# Side-chain recognition between a minibinder and a terminase

The target is a terminase from Caulobacteraceae.

Target sequence: MEKAFVAQRVAKKLFVTEAAVDGALAEASELMSEMLRARKDVGVSMVFADDAAAKMVEAIKALSEARTAMVAVHNELNEAKLRLGIRAKMGIEPKPASMADTSETTLRQVR

Starting binder sequence: MDDDDDDDDDKEEIIKIVMKLAKAAAKVADVAADISDGETSTDDDDITSVIKKFFEVAAALLSLARALLDLLNDDD

Predicted complex (target, then binder):
């Protein structure tokens, strides 16, 4: 099976996971903001004692660590794409270095 | 037959990423469970939504880790 199809499947999963992490971070941050503002809509703010706040911070840290791991996935996928792109450029590149030099020199000389 | 150090380094790097994803998933799920145990009100939609989102993130992280493991198997 071609590595390009597997890498694209990983990229698809990566996008879905990034959306889920971003959504959870947004909701956790909103809940933390409500706790910090001491919103006292009757009895709710006292439910979030120091233990609850500490657990939310641990969750945010774990999400941040997941994001760092997902950056590493991005790097691995980018390296795989570069390897495939380098092969494609070497096999498909229509402009050898000599053509690039000729085009640049010709434009200057015409002027 | 594992003579190529370069292949081993690539596989080891991916395995490190998978382990980090699994650790993060376990931590997020543990926190979601802790919040759920501390939650005595089932009517608080904001807290319930956060708990659900955390479990969804844990599942997504494990799915991504599985896809990375599939990448290793296809390379085999």
């Amino acid at each position: 099976m071609e590595k390009a199809f597997v890498a694209q499947r990983v990229a698809k999963k990566l996008f879905v996971t990034e959306a889920a992490v971003d959504g959870a971070l947004a909701e956790a941050s909103e809940l933390m903001s409500e706790m910090l503002r001491a919103r006292k809509d009757v009895g709710v703010s006292m439910v979030f004692a120091d233990d609850a706040a500490a657990k939310m911070v641990e969750a945010i840290k774990a999400l941040s660590e997941a994001r760092t791991a997902m950056v590493a996935v991005h790097n691995e996928l980018n390296e795989a794409k570069l390897r495939l792109g380098i092969r494609a450029k070497m096999g498909i590149e229509p402009k050898p270095a000599s053509m690039a030099d000729t085009s640049e020199t010709t434009l200057r000389q015409v002027r | 037959m594992d003579d190529d150090d370069d292949d081993d380094d690539d596989k080891e790097e991916i395995i490190k990423i998978v382990m980090k994803l699994a650790k993060a998933a376990a931590k997020v799920a543990d926190v979601a469970a802790d919040i759920s145990d501390g939650e005595t009100s089932t009517d608080d939609d904001d807290i319930t939504s956060v708990i659900k989102k955390f479990f969804e993130v844990a599942a997504a992280l494990l799915s991504l880790a599985r896809a990375l493991l599939d990448l290793l198997n296809d390379d085999d």

All structures and binding effects described here are computed, not measured.

## 1. Binder positions 27, 47, 54 and 60

With glutamate in place of Lys27, leucine in place of Ile47, tyrosine in place of Phe54 and valine in place of Ala60, predicted binding is weaker. No reliable complex emerges, and the starting design stays. The binder's Phe54 rests against the target's Ala24, Ala28 and Ala59, a nonpolar patch that may accommodate a hydroxyl poorly.

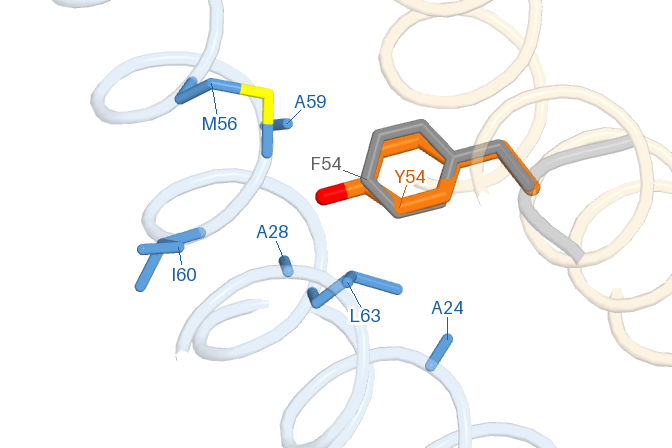
Tyrosine in place of Phe54 near target Ala24, Ala28 and Ala59, with the old side chain gray, the new one orange and target residues blue. Throughout, dashed lines are the polar contacts of just the one model drawn; the description keeps to bonds found in a majority of the models.

## 2. Binder position 31

Lysine in place of Val31 is predicted to improve binding. This first-helix side chain keeps its contact with the target's Ala59 and trades Lys55 for Glu58, where a positive charge is plausibly welcome. The binder's Lys27 also gains a salt bridge to target Glu65. This mutant becomes the best design so far.

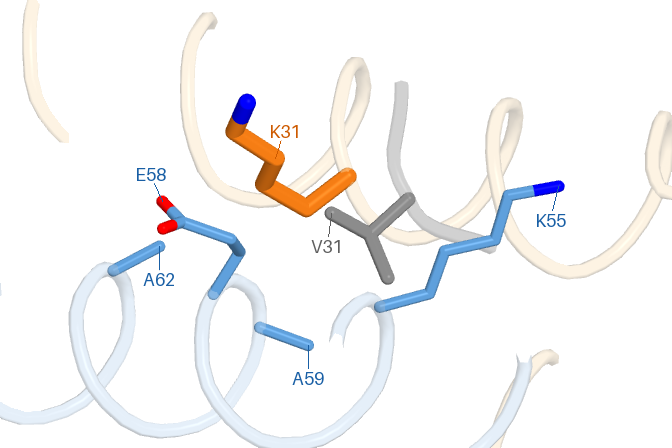
Lysine in place of Val31, with target Lys55, Glu58 and Ala59.

## 3. Binder positions 17, 31, 57 and 64

Phenylalanine in place of Ile17, arginine in place of Lys31, leucine in place of Val57 and serine in place of Leu64 are together predicted to be very damaging, and are dropped. The model cannot place the binder with confidence. Serine may be too small and polar to cover the target's Leu14 and Val73 as leucine does.

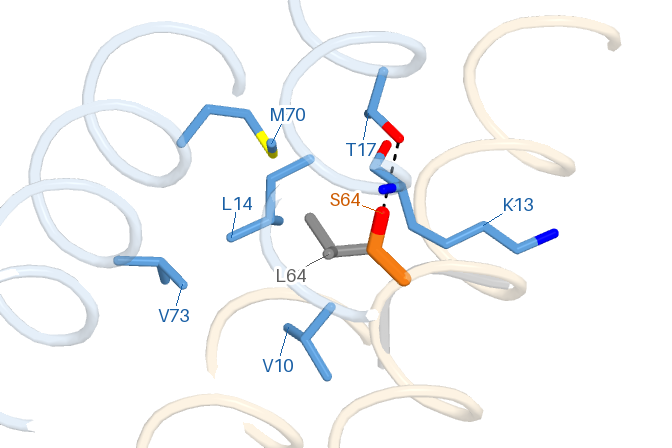
Serine in place of Leu64, with target Lys13, Leu14 and Val73.

## 4. Binder positions 21 and 75

Predicted binding is much weaker with lysine in place of Leu21 and tyrosine in place of Asp75, so neither is kept. The binding geometry becomes uncertain. Asp75 has no lasting target contact, whereas Leu21 lies against the target's Ala69 and Val73, which suggests a cost for burying charge there.

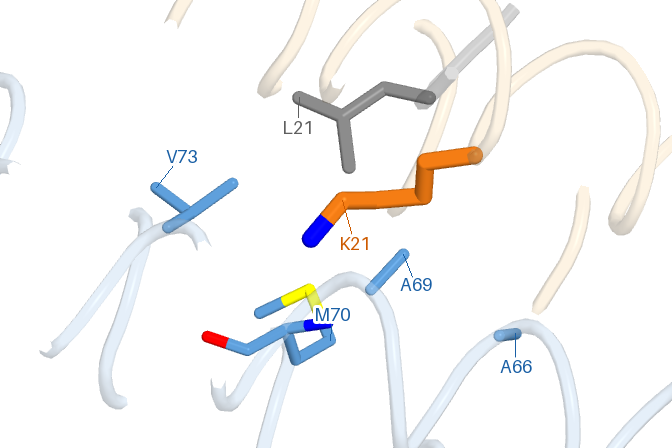
Lysine in place of Leu21, with target Ala69 and Val73.

## 5. Binder positions 10, 46, 47 and 60

Serine in place of Asp10, arginine in place of Asp46, alanine in place of Ile47 and histidine in place of Ala60 are predicted to be advantageous, and all carry forward. Arg46 turns a like-charge encounter with the target's Glu34 into a salt bridge, a plausible source of gain. Ser10 exchanges a salt bridge to target Arg83 for hydrogen bonds to it and Glu76. His60 adds contact with target Ala20, while Ala47 only grazes target Leu31.

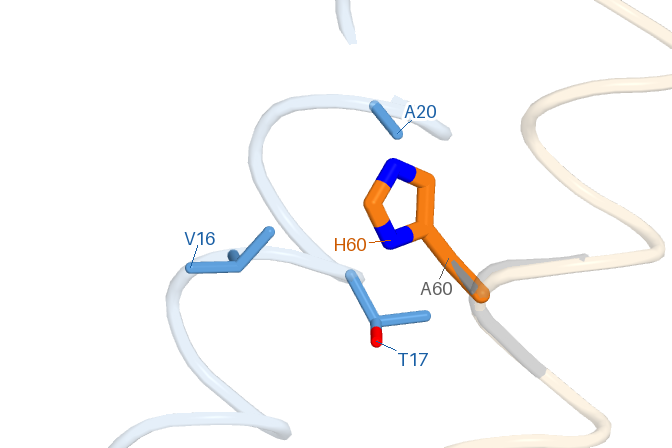
Histidine in place of Ala60 near target Thr17 and Ala20, with the old binder superimposed on the new pose.

## 6. Binder positions 5, 30, 35 and 60

Glutamate in place of Asp5, alanine in place of Asp30, valine in place of Ile35 and aspartate in place of His60 leave predicted binding about the same, and are not adopted. Positions 5 and 30 make no persistent target contact. Asp60 gives up the target's Ala20 and a backbone hydrogen bond to Thr17, so these seem dispensable here.

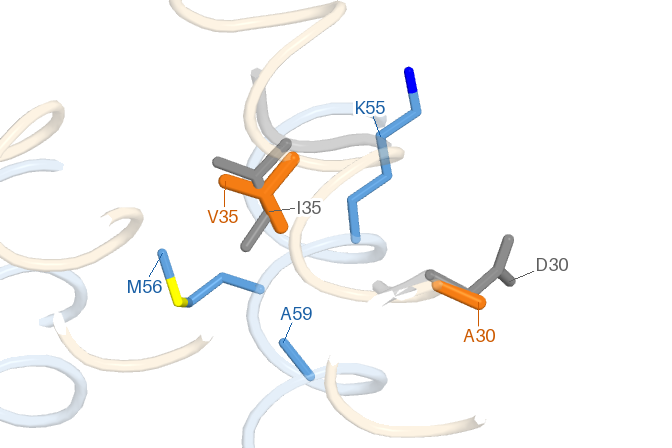
Valine in place of Ile35 and alanine in place of Asp30, with target Lys55 and Met56.

## 7. Binder positions 35, 64, 67 and 74

A mutant with leucine in place of Ile35, arginine in place of Leu64, glycine in place of Ala67 and arginine in place of Asp74 is predicted to bind far more weakly and is discarded. No dependable pose remains to inspect. Arg64 would bring charge to the target's Leu14 and Val73, glycine may loosen the binder's second helix, and Arg74 removes the partner of target Lys3.

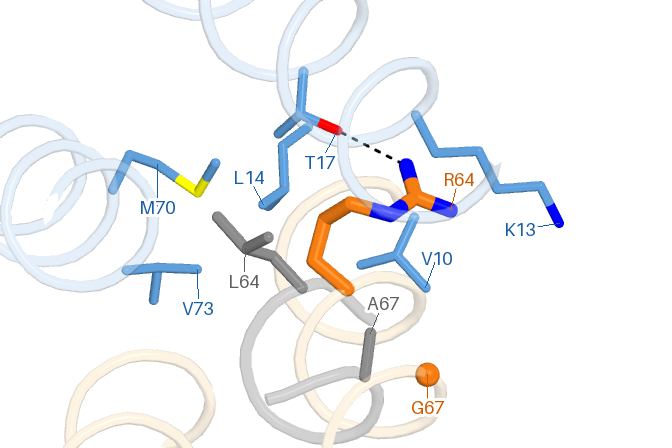
Arginine in place of Leu64 and glycine in place of Ala67, with target Val10, Lys13, Leu14 and Val73.

## 8. Binder positions 7 and 54

Phenylalanine in place of Asp7 and isoleucine in place of Phe54 are predicted to improve binding, and both are retained. Their own contacts do not explain this: Phe7 finds no consistent partner, and Ile54 only brushes the target's Ala24, Ala59 and Leu63. The smaller residue may let the helix settle, since binder Leu64 now reaches target Thr17 and Met70.

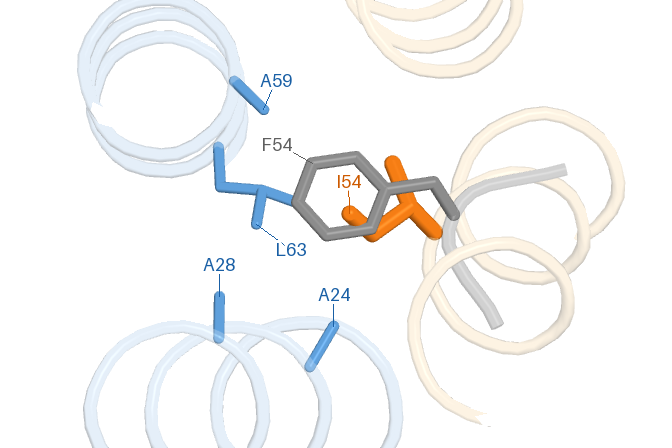
Isoleucine in place of Phe54, with target Ala24, Ala59 and Leu63.

## 9. Binder position 35

Valine in place of Ile35 is predicted to be tolerated, without displacing the best design so far. Both branched side chains meet the target's Lys55 and Met56, so the extra carbon apparently adds little.

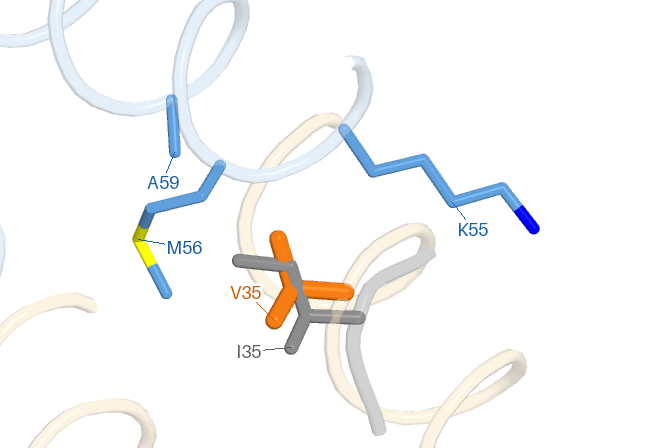
Valine in place of Ile35, with target Lys55 and Met56.

## 10. Binder positions 6, 24, 49 and 64

Predicted binding is stronger with glutamate in place of Asp6, histidine in place of Ala24, arginine in place of Ser49 and phenylalanine in place of Leu64. His24 extends from the target's Ala66 to Glu65 and Ala69. Phe64 leaves target Thr17 but adds Val73 and Leu77 to Lys13, Leu14 and Met70. Either ring may help by covering more surface, whereas Glu6 and Arg49 have no regular target partners. This mutant is now the best design so far.

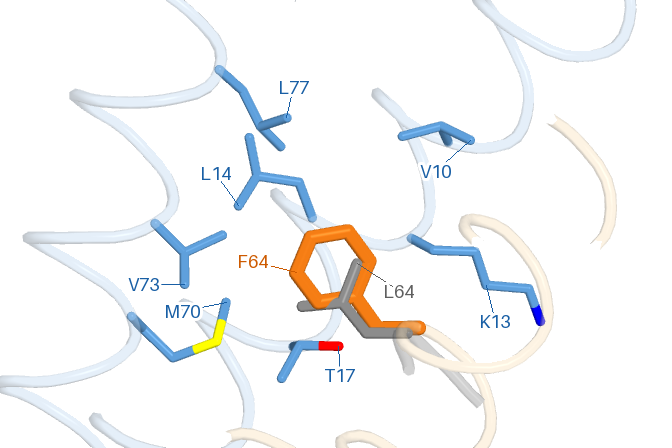
Phenylalanine in place of Leu64, with target Leu14, Met70, Val73 and Leu77.

## 11. Binder positions 31 and 68

Leucine in place of Lys31 and lysine in place of Leu68 are predicted to impair binding severely, and are set aside. No trustworthy pose results. The pair removes a positive charge beside the target's Glu58 and adds one against nonpolar Val10 and Leu77; either could be responsible.

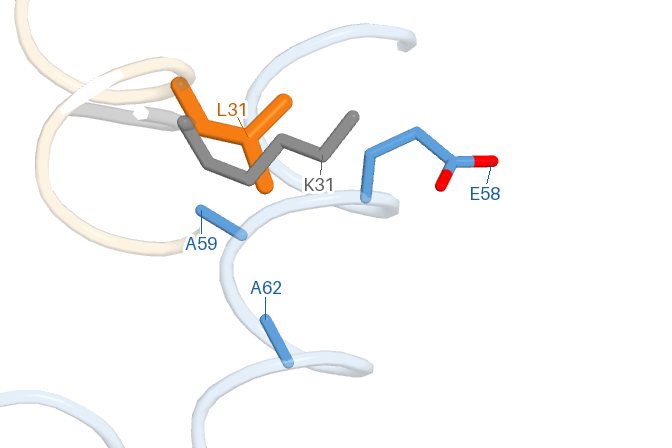
Leucine in place of Lys31, with target Glu58 and Ala59.

## 12. Binder positions 28, 64, 67 and 70

With leucine in place of Val28, glutamine in place of Phe64, tyrosine in place of Ala67 and glutamate in place of Asp70, predicted binding is weaker, and the mutant is dropped. Gln64 hydrogen-bonds to the target's Thr17 and the backbone of Val10 and Leu14, but loses Val73 and Leu77. Tyr67 reaches target Arg9, while binder His60 loses its backbone hydrogen bond to Thr17. The new polar bonds may not repay the lost nonpolar contact.

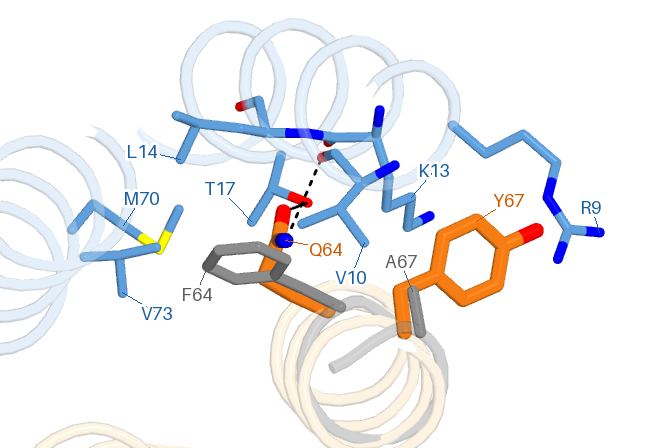
Glutamine in place of Phe64 and tyrosine in place of Ala67, with target Arg9, Val10, Leu14 and Thr17.

## 13. Binder positions 53 and 70

Leucine in place of Lys53 and glutamate in place of Asp70 make little difference to predicted binding and are not kept. Leu53 still leans on the target's Glu27, and Glu70 preserves the salt bridge to target Arg9.

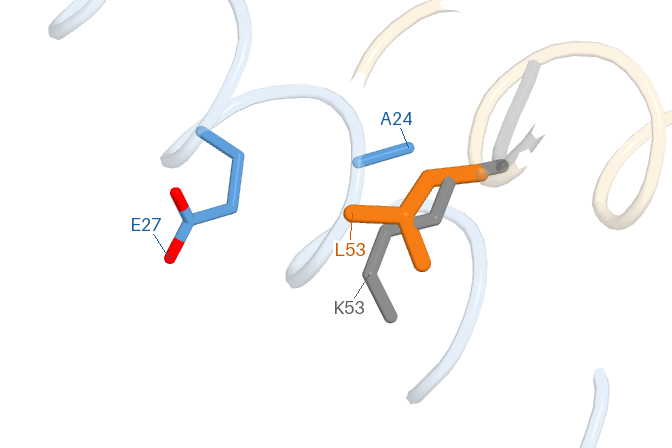
Leucine in place of Lys53, with target Ala24 and Glu27.

## 14. Binder position 35

Valine in place of Ile35, now in the newer background, is predicted to be neutral. Contact with the target's Lys55 and Met56 persists, and a salt bridge from binder Lys20 to target Glu76 brings no evident benefit. Isoleucine stays.

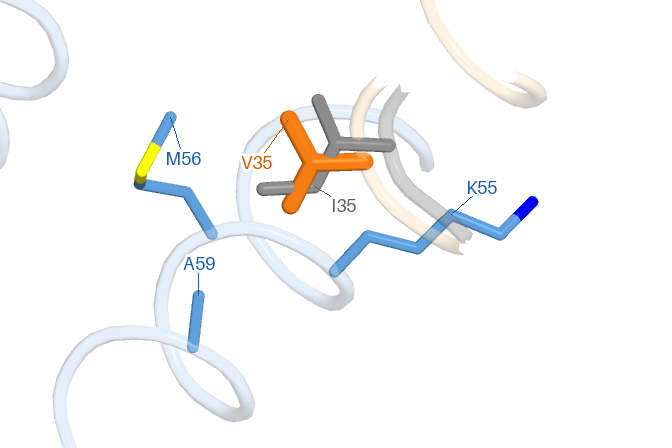
Valine in place of Ile35, beside target Lys55 and Met56.

## 15. Binder positions 27 and 34

Asparagine in place of Lys27 and glutamate in place of Asp34 are predicted to be tolerated, though neither is adopted. Asn27 gives up the salt bridge to the target's Glu65, suggesting that this pairing contributes little. Either acid at position 34 only skims target Lys55.

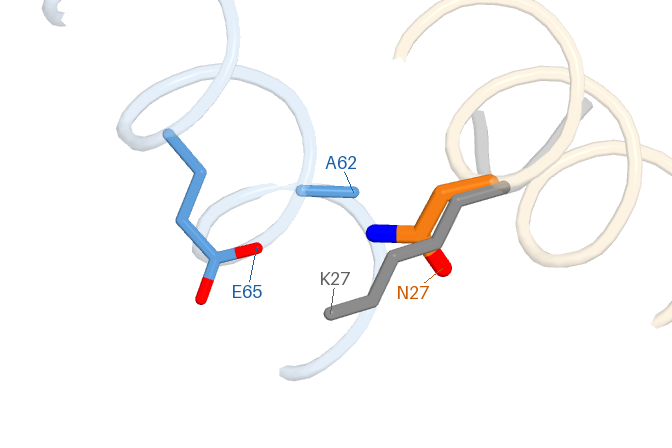
Asparagine in place of Lys27, with target Ala62 and Glu65.

## 16. Binder positions 11, 24, 31 and 70

Tyrosine in place of Lys11, phenylalanine in place of His24, isoleucine in place of Lys31 and glutamate in place of Asp70 are predicted to be very damaging, and are discarded. Phe24 and Ile31 keep the same neighbours but offer no polar group to the target's Glu65 and Glu58, which may be costly. Glu70 loses the bridge to target Arg9 this time, and binder Val28 and Ile54 both part from target Leu63.

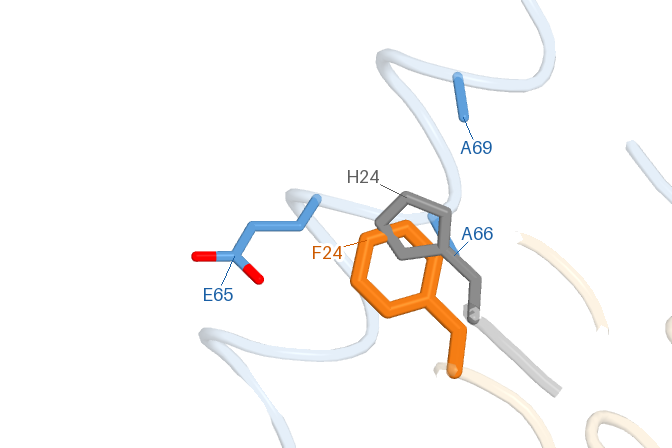
Phenylalanine in place of His24, with target Glu65, Ala66 and Ala69.

## 17. Binder positions 35, 39, 64 and 67

Valine in place of Ile35, asparagine in place of Glu39, tyrosine in place of Phe64 and methionine in place of Ala67 are predicted to impair binding, and are not retained. Tyr64 hydrogen-bonds to the backbone of the target's Val10 and leaves Val73 and Leu77, while Met67 reaches target Arg9. As in mutant 12, a polar group at 64 accompanies a larger residue at 67, so their effects cannot be separated.

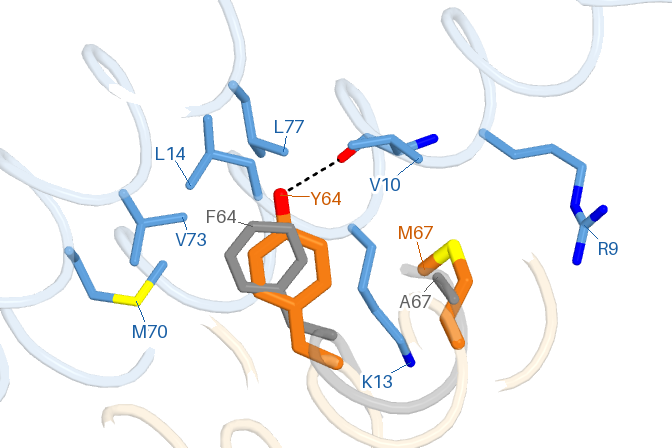
Tyrosine in place of Phe64 and methionine in place of Ala67, with target Arg9, Val10, Val73 and Leu77.

## 18. Binder positions 46, 50, 61 and 63

Predicted binding is far weaker with methionine in place of Arg46, histidine in place of Val50, lysine in place of Leu61 and tryptophan in place of Ser63, and the mutant is dropped. Its placement is unreliable. Met46 cannot replace the salt bridges to the target's Glu30 and Glu34, His50 may crowd Ala28 and Leu31, and Lys61 would put charge against Met70.

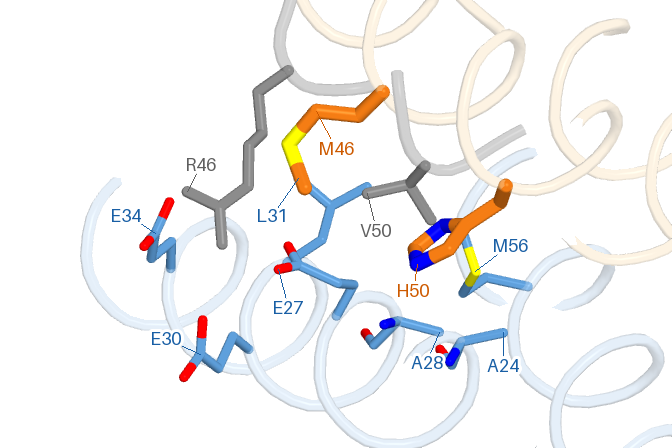
Histidine in place of Val50 and methionine in place of Arg46 near target Ala28, Glu30, Leu31 and Glu34, with the mutant superimposed on the earlier pose.

## The resulting design and the target's preferences

The best design overall is mutant 10, which incorporates the changes from mutants 2, 5 and 8. It has a confidently modelled interface and far stronger predicted binding than the start.

Final sequence: MDDDDEFDDSKEEIIKIVMKLAKHAAKVADKAADISDGETSTDDDRATRVIKKIFEVAAHLLSFARALLDLLNDDD

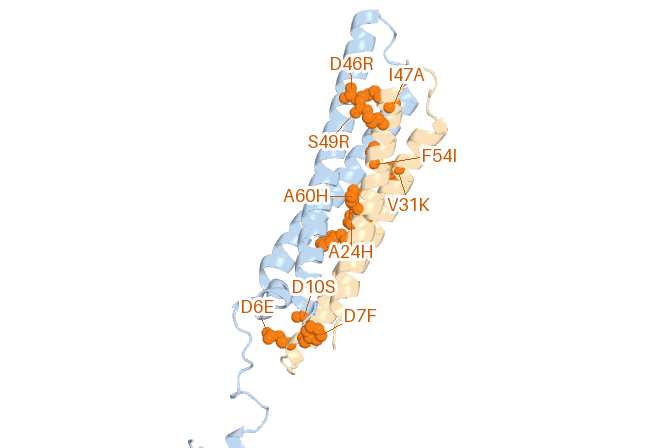
The final complex, with the target pale blue, the binder pale orange and side chains that differ from the start as orange spheres.

The predictions favor two binder helices with a nonpolar contact face. On the second, Phe64 covers the target's Leu14, Met70, Val73 and Leu77, flanked by Leu61, Leu68 and a small Ala67, while compact Val50, Ile54 and Val57 continue the strip. On the first, Ile17 and Val28 meet target Val73 and Leu63, and either isoleucine or valine serves at 35.

Near the target's acids, the predictions favor basic or polar binder residues: Lys31 by Glu58, Arg46 by Glu30 and Glu34, and His24 by Glu65. Only Lys31 shows its benefit as a single change, and arginine there appears only in a much weaker mutant. Positions 27, 53 and 60 allow some variation.

Although the evidence comes from combined changes, the predictions argue against charge at binder positions 21, 61 and 68, polar groups at 64, extra bulk at 50 and 67, and purely nonpolar side chains at 31 and 46.